# Tuning a minibinder against extracellular matrix regulatory protein A

The target is extracellular matrix regulatory protein A.

Target sequence: MTIKLINIGFGNIISANRMISIVSPESAPIKRMIQDARDRGMLIDATYGRRTRAVVVMDSDHIILSAVQPETVAHRLSVKEEIMDEGQG

Starting binder: SNAERIRAFKAQLDGMIRQLERKKRRLDSDSIDAMRIILREAAAYFARAAASGPDEDEVEQAEGMLQRARRAFDRLMRRLAAAAQ

Folding the sequences together gives this model.
Amino acid sequence: MTIKLINIGFGNIISANRMISIVSPESAPIKRMIQDARDRGMLIDATYGRRTRAVVVMDSDHIILSAVQPETVAHRLSVKEEIMDEGQG
Amino acid sequence: SNAERIRAFKAQLDGMIRQLERKKRRLDSDSIDAMRIILREAAAYFARAAASGPDEDEVEQAEGMLQRARRAFDRLMRRLAAAAQ
């Protein structure tokens, strides 16, 4: 099983295998989704007090807030810097 | 090709987005709008991945993202259908 891990700032590492999407926190629908997740205990705040720049939507109904820009998180998702290949002959 | 496979996955996301766009607004319109935004960003990522010469690992990742998005979409559609009754 290949697991892809992505740094979303301050050494916080998430599994790309559980991610649905990365969105901006700017729109009213997304702000409401964040508040609903907070009310349900499903919000993980990884901003360390800095301004939220990206909202990572996970398949577990968890919402993760990051101070890393959404374009940067998306770029990290697309590069192979964390590929694990132990079967190479 | 792997690009064609990811473009097919994107087409499924685009279809879900069109279904949400056809829904009449109700008391939970923020949930519909949030899902549209989530799916649009996933589809944009698939478009870039398809354009970049994707390998088999990238196809598997995109397929996983699609299936997770589809499950979230289906849950929302069930809630909307129940609320309409």
């Amino acid at each position: 099983m290949t697991i892809k891990l992505i740094n979303i700032g301050f050494g916080n590492i998430i599994s790309a295998n559980r991610m649905i999407s990365i969105v901006s926190p700017e729109s009213a629908p997304i702000k409401r989704m964040i508040q609903d997740a907070r009310d349900r205990g499903m919000l993980i705040d990884a901003t360390y007090g800095r301004r939220t720049r990206a909202v990572v939507v996970m398949d577990s109904d968890h919402i993760i807030l990051s101070a890393v820009q959404p374009e940067t998180v998306a770029h990290r998702l697309s590069v192979k810097e964390e590929i694990m290949d132990e079967g190479q002959g | 090709s792997n690009a064609e496979r990811i473009r097919a996955f994107k087409a499924q996301l685009d279809g879900m987005i069109r279904q949400l766009e056809r829904k009449k607004r109700r008391l939970d319109s923020d949930s519909i709008d949030a899902m549209r935004i989530i799916l649009r960003e996933a589809a944009a990522y698939f478009a870039r991945a398809a354009a970049s010469g994707p390998d088999e690992d990238e196809v598997e990742q995109a397929e996983g993202m699609l299936q997770r998005a589809r499950r979230a979409f289906d849950r929302l559609m069930r809630r909307l259908a129940a609320a309409a009754q």

All structures and mutational effects described here come from computation, and none was measured in the laboratory.

## 1. I38L/E41S/A72R

This mutant is predicted to bind better than the starting design. In binder helix 2, L38 keeps isoleucine's backbone hydrogen bond to target S21 and its contact with V57, and also reaches target S21, V23 and M33. S41 trades glutamate's packing against target V23 for a hydrogen bond to the backbone of strand residue I22. In helix 3, where alanine only grazed target I20, R72 lies against it and forms a salt bridge with target D61.

Any of these changes could contribute. All three are kept, and the mutant becomes the parent for further mutations.

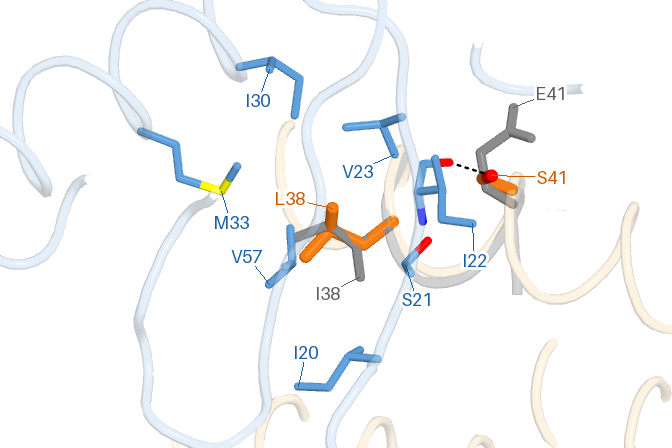
I38L and E41S, with old side chains in gray, new ones in orange and target residues, including S21, I22, V23 and V57, in blue. Here and below, any dashes link polar atoms that lie close in one sampled model; the discussion ignores those that don't recur across predictions.

## 2. Y45I/R72A

The predicted effect is strongly negative, and no reliable bound structure emerges. In the parent, Y45 of helix 2 rests on target L77, while R72 engages target I20 and D61. Shrinking both may weaken two separate anchors at once, though their shares cannot be separated. The parent stays.

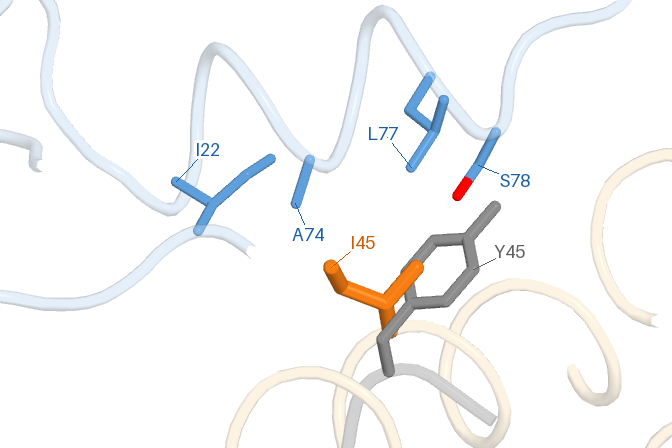
Y45I near target I22, A74, L77 and S78.

## 3. A34K/S41G

This pair in helix 2 is expected to reduce affinity. K34 adds target M33 to alanine's contact with P29, but glycine has no hydroxyl to maintain the bond from S41 to the target I22 backbone. A few contacts appear elsewhere, while the salt bridges from binder D55 to target K80 and binder R75 to target D61 disappear. These polar losses may outweigh the added packing, and neither mutation is kept.

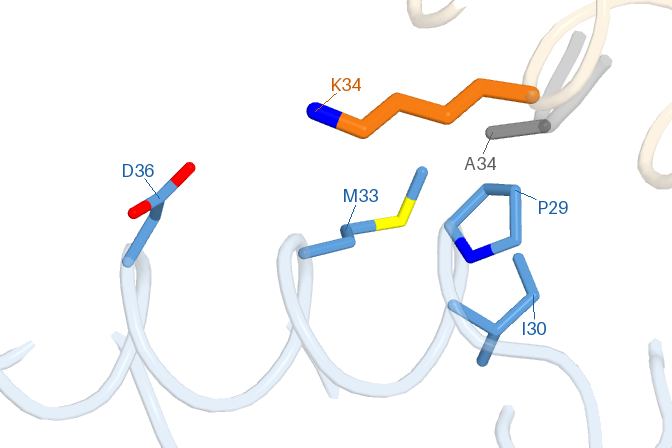
A34K near target P29, I30, M33 and D36.

## 4. E58N

The mutant is superior by the score. At this helix 3 position, glutamate only brushes target S78, whereas asparagine hydrogen-bonds to its backbone. Binder Y45 also picks up target A74. A short, neutral amide can donate a hydrogen bond where a carboxylate cannot, which plausibly suits this part of the target helix. N58 joins the parent.

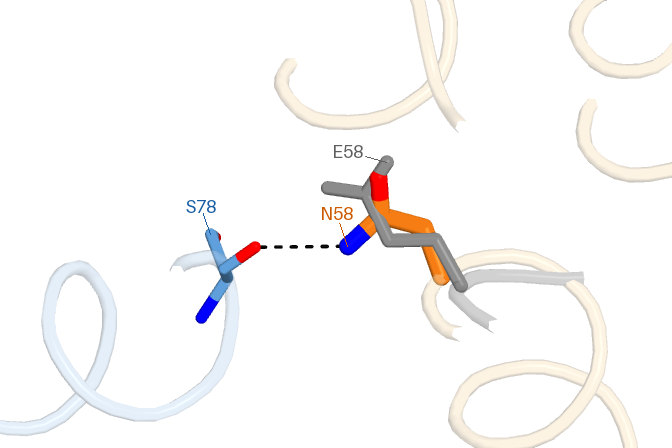
E58N beside target S78.

## 5. D33N

This mutant is predicted to bind worse. Aspartate and asparagine both sit against target P29 from binder helix 2, so the contacts do not explain the difference. The negative charge might be useful near target R32, but no direct pairing supports that idea. D33 is retained.

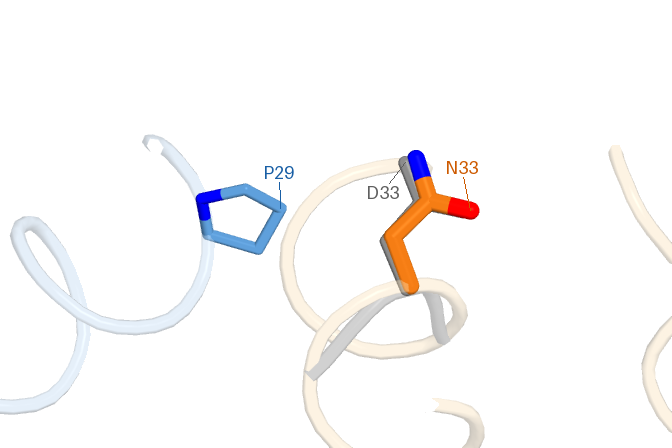
D33N beside target P29.

## 6. R36I

The predicted effect is essentially neutral. Neither arginine nor isoleucine at this helix 2 position makes a lasting contact with the target, which fits the tolerance for such different chemistry. With nothing gained, the parent keeps R36.

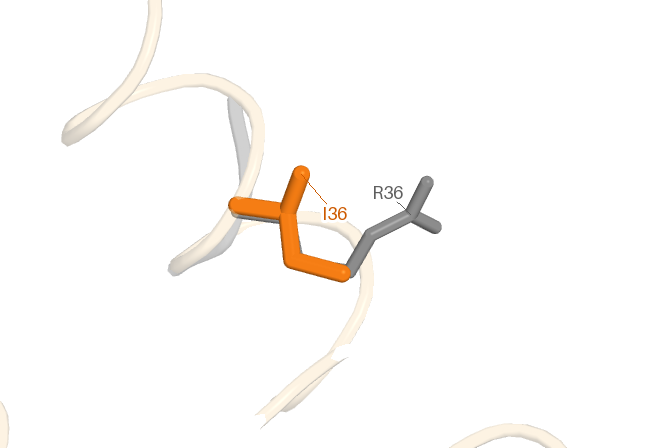
R36I, with no target residue close enough to be drawn.

## 7. S52G

A large drop in affinity is expected. Position 52 lies in the binder loop between helices 2 and 3, and neither residue holds any contact with the target. Even so, binder N58 loses its hydrogen bond to target S78. Glycine may loosen the loop and disturb the start of helix 3, although that is only an inference. Serine stays.

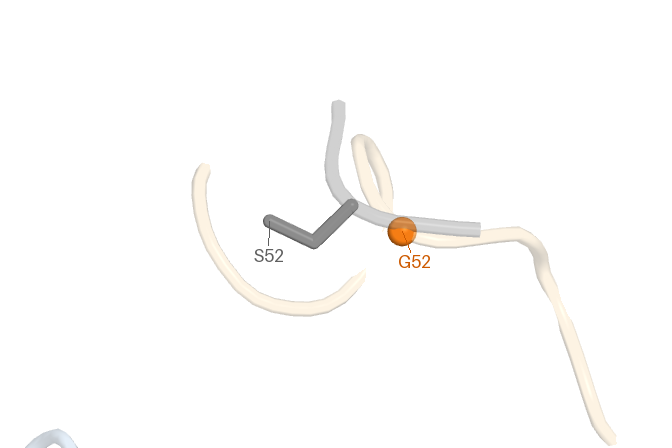
S52G, with no target residue within drawing range.

## 8. L27I

By the score, this mutant is far inferior. Position 27, in the loop before binder helix 2, has no stable target contact with either side chain, yet the distant bond from binder N58 to target S78 is lost again. Isoleucine branches closer to the backbone and might alter how the helices sit, but the contacts offer no direct explanation. L27 remains.

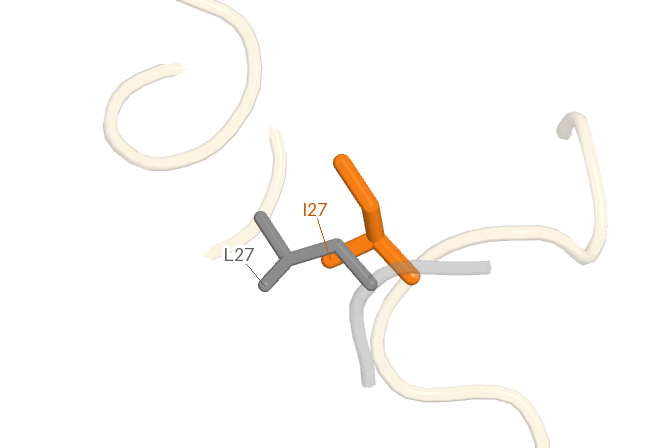
L27I, with no target residue near enough to show.

## 9. N58D

The predicted effect is negative. Aspartate in helix 3 forms a salt bridge with target K80 but gives up the hydrogen bond to the target S78 backbone. Both acidic residues tried here fare worse than asparagine, suggesting that the neutral donor is worth more than a charge pair with a flexible lysine. The parent keeps N58.

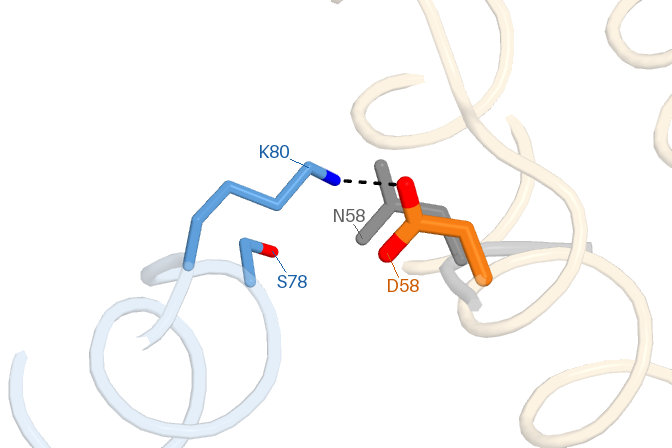
N58D with target S78 and K80.

## 10. R72E

This mutant is predicted to bind much worse, and its placement on the target is uncertain. The parent's R72 lies along target I20 and pairs with target D61. Glutamate would remove that salt bridge and bring like charges together, so repulsion is a reasonable explanation. Arginine is retained.

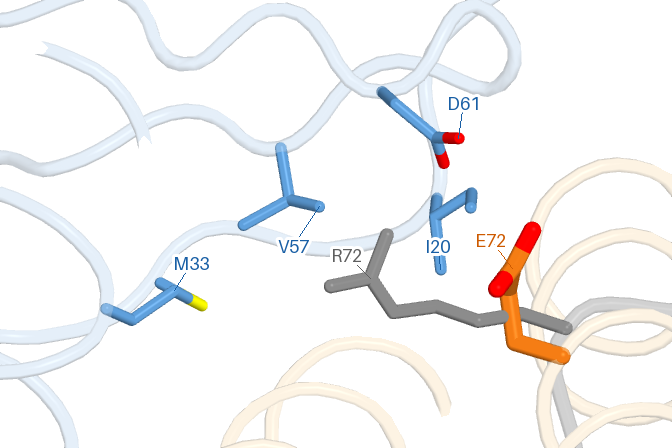
R72E, overlaid on the parent's pose, near target I20, M33, V57 and D61.

## 11. Y45F/R68F

The double mutant is expected to reduce affinity sharply. F45 preserves tyrosine's packing on target A74 and L77. In helix 3, F68 still touches target R18, I20 and D59, but loses all of arginine's hydrogen bonds to the backbone of target A16, N17 and M19. A phenyl ring cannot replace those donors, making position 68 the likelier cause, though it is not tested alone here. Both mutations are dropped.

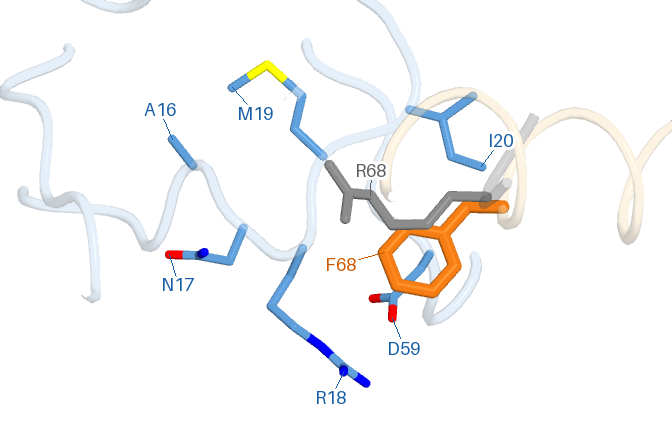
R68F near target A16, N17, R18, M19, I20 and D59.

## 12. A49V/D55E

Together, these mutations are expected to enhance affinity. V49 in helix 2 just reaches target S78, which alanine did not. In the following loop, E55 only grazes target K80, giving up aspartate's salt bridge.

The clearer gains are indirect: binder Y45 now hydrogen-bonds to the backbone of target S78, and binder Q61 to that of target L77. The pair may help the binder settle against this target helix, but neither mutation can be credited individually. Both enter the parent.

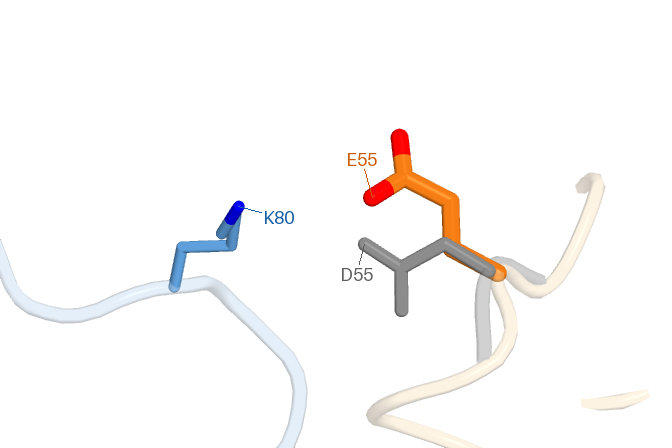
D55E beside target K80.

## 13. R68M/R75L

The mutant is far inferior by the score. In helix 3, M68 packs against the same target residues as arginine but cannot reproduce its hydrogen bonds to the backbone of target N17 and M19. L75 loses the salt bridge to target D61. Binder Q61 also moves its hydrogen bond from target L77 to A16, and binder R72 leaves target I20. Packing apparently does not compensate for the polar losses, so the parent is unchanged.

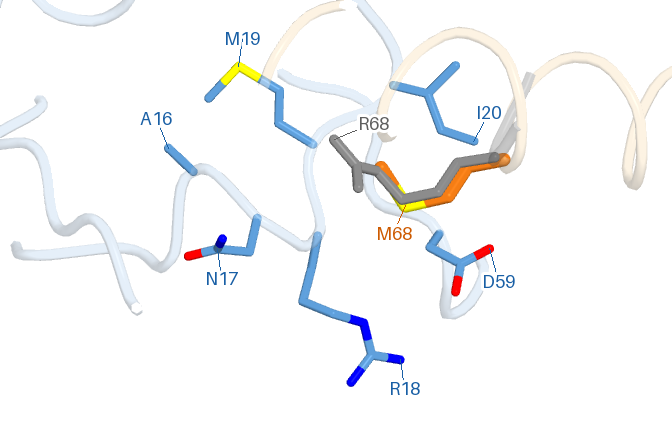
R68M among target N17, R18, M19, I20 and D59.

## 14. D30K

The predicted effect is large and negative. D30 in helix 2 forms a salt bridge with target R32. Lysine still touches that arginine, but replaces attraction with a like charge. A new contact between binder L38 and target M33 seems too little to offset this, and D30 stays.

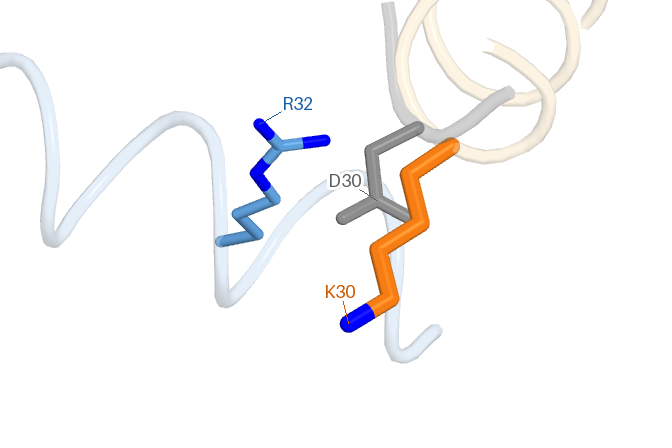
D30K beside target R32.

## 15. R68V

This mutant is predicted to bind far worse. The short valine retains only target I20 and D59, losing the packing along target N17, R18 and M19 and the backbone hydrogen bonds. Binder Q61 and R72 shift as they did in the mutant containing M68. This single mutation isolates position 68, and supports the inference that arginine's reach and hydrogen-bond donors matter. R68 is kept.

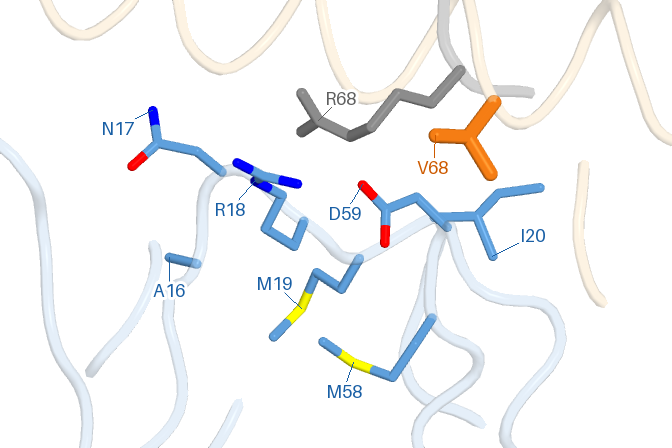
R68V near target N17, R18, M19, I20 and D59.

## 16. Y45F/R48E/N58V

Affinity is expected to fall steeply, and no dependable complex is modelled. In the parent, Y45 and N58 both hydrogen-bond to the target S78 backbone, which neither the phenylalanine nor the valine side chain can do. R48 in helix 2 only skims target A74, so the effect of reversing its charge is unclear. Losing both bonds to S78 is a plausible cause, and none of the mutations is adopted.

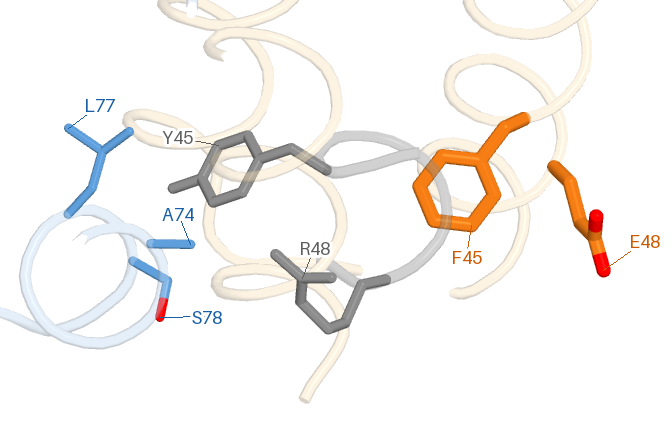
Y45F and R48E, overlaid on the parent's pose, near target A74, L77 and S78.

## 17. D30P/L38I/Y45S

These helix 2 mutations give a strongly negative predicted effect. P30 touches target R32 without a salt bridge. I38 exchanges leucine's packing on target S21 and V23 for I20 and M33. The small S45 loses all of tyrosine's contacts with target A74, L77 and S78, and binder N58 and Q61 let go of that helix too.

A new salt bridge from binder R71 to target D59 does not rescue the mutant. With several anchors changed, no single cause can be assigned. The parent stays.

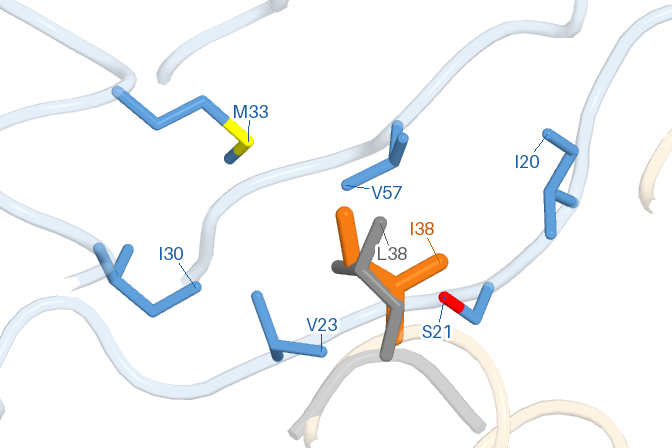
L38I near target I20, S21, V23, M33 and V57.

## 18. L38I

On its own, this reversion is predicted to bind worse. Isoleucine keeps the backbone hydrogen bond to target S21 and the contact with V57, but no longer packs against target S21 or V23. Binder Y45 gains a bond to the target L77 backbone, apparently without making up the loss. Leucine branches farther from the backbone and seems to fit these target strands better, which suggests it contributed to the gain in mutant 1. L38 is retained.

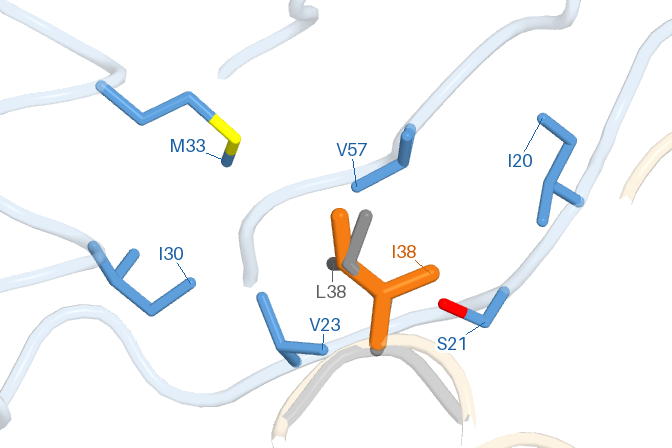
L38I with target S21, V23, I30 and V57.

## 19. E4D/L38I/Y45Q

By the score, the mutant falls far below the parent. Position 4 in helix 1 stays away from the target with either acid. I38 again loses packing on target S21 and V23, while picking up M33. Q45 holds only target L77, without tyrosine's broader packing or its bond to S78.

Binder R71 and R72 gain contacts around target V57, M58 and D59, but binder N58, Q61 and M65 lose contacts with target L77 or S78. The drop is larger than for L38I alone, pointing tentatively to the missing ring at position 45. None of these mutations is kept.

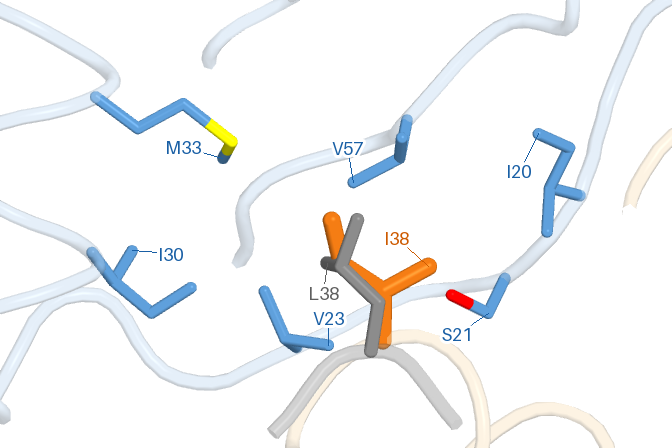
L38I among target S21, V23, M33 and V57.

## The resulting design

The best design overall is mutant 12, which carries I38L/E41S/A49V/D55E/E58N/A72R. It is predicted to bind far better than the starting design, and its interface is modelled with confidence.

Final binder: SNAERIRAFKAQLDGMIRQLERKKRRLDSDSIDAMRILLRSAAAYFARVAASGPEEDNVEQAEGMLQRARRRFDRLMRRLAAAAQ

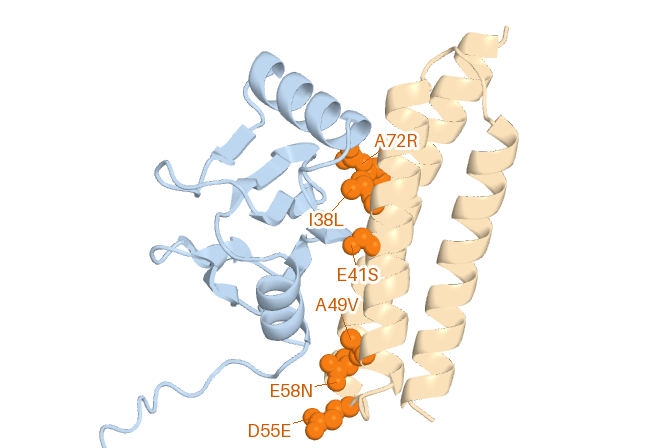
The final complex, with the target in pale blue, the binder in pale orange and side chains that differ from the start as orange spheres.

## What this target wants from a binder

Along binder helix 2, the predictions favor an acid at position 30 facing target R32, and leucine at 38 against target S21, V23 and V57. Binder I37 adds hydrophobic packing on target V23, P29 and I30, and the hydroxyl of S41 reaches the target I22 backbone. Aspartate is preferred to asparagine at 33, for unclear reasons.

At target A74, L77 and S78, they favor packing combined with neutral hydrogen-bond donors: binder Y45, N58 and Q61, supported by M65. Every mutant replacing Y45 fares much worse, although each carries other changes too. V49 and E55 are supported only as a pair.

Farther along helix 3, the predictions favor arginines. R68 bonds to the backbone of target N17 and M19, while R72 and R75 pair with target D61.

They disfavor charge reversals at binder positions 30 and 72, hydrophobic replacements at 68, acids at 58 and isoleucine at 38. Distance from the interface is no guarantee of tolerance: R36I is neutral, but the loop mutations L27I and S52G both sharply reduce predicted affinity.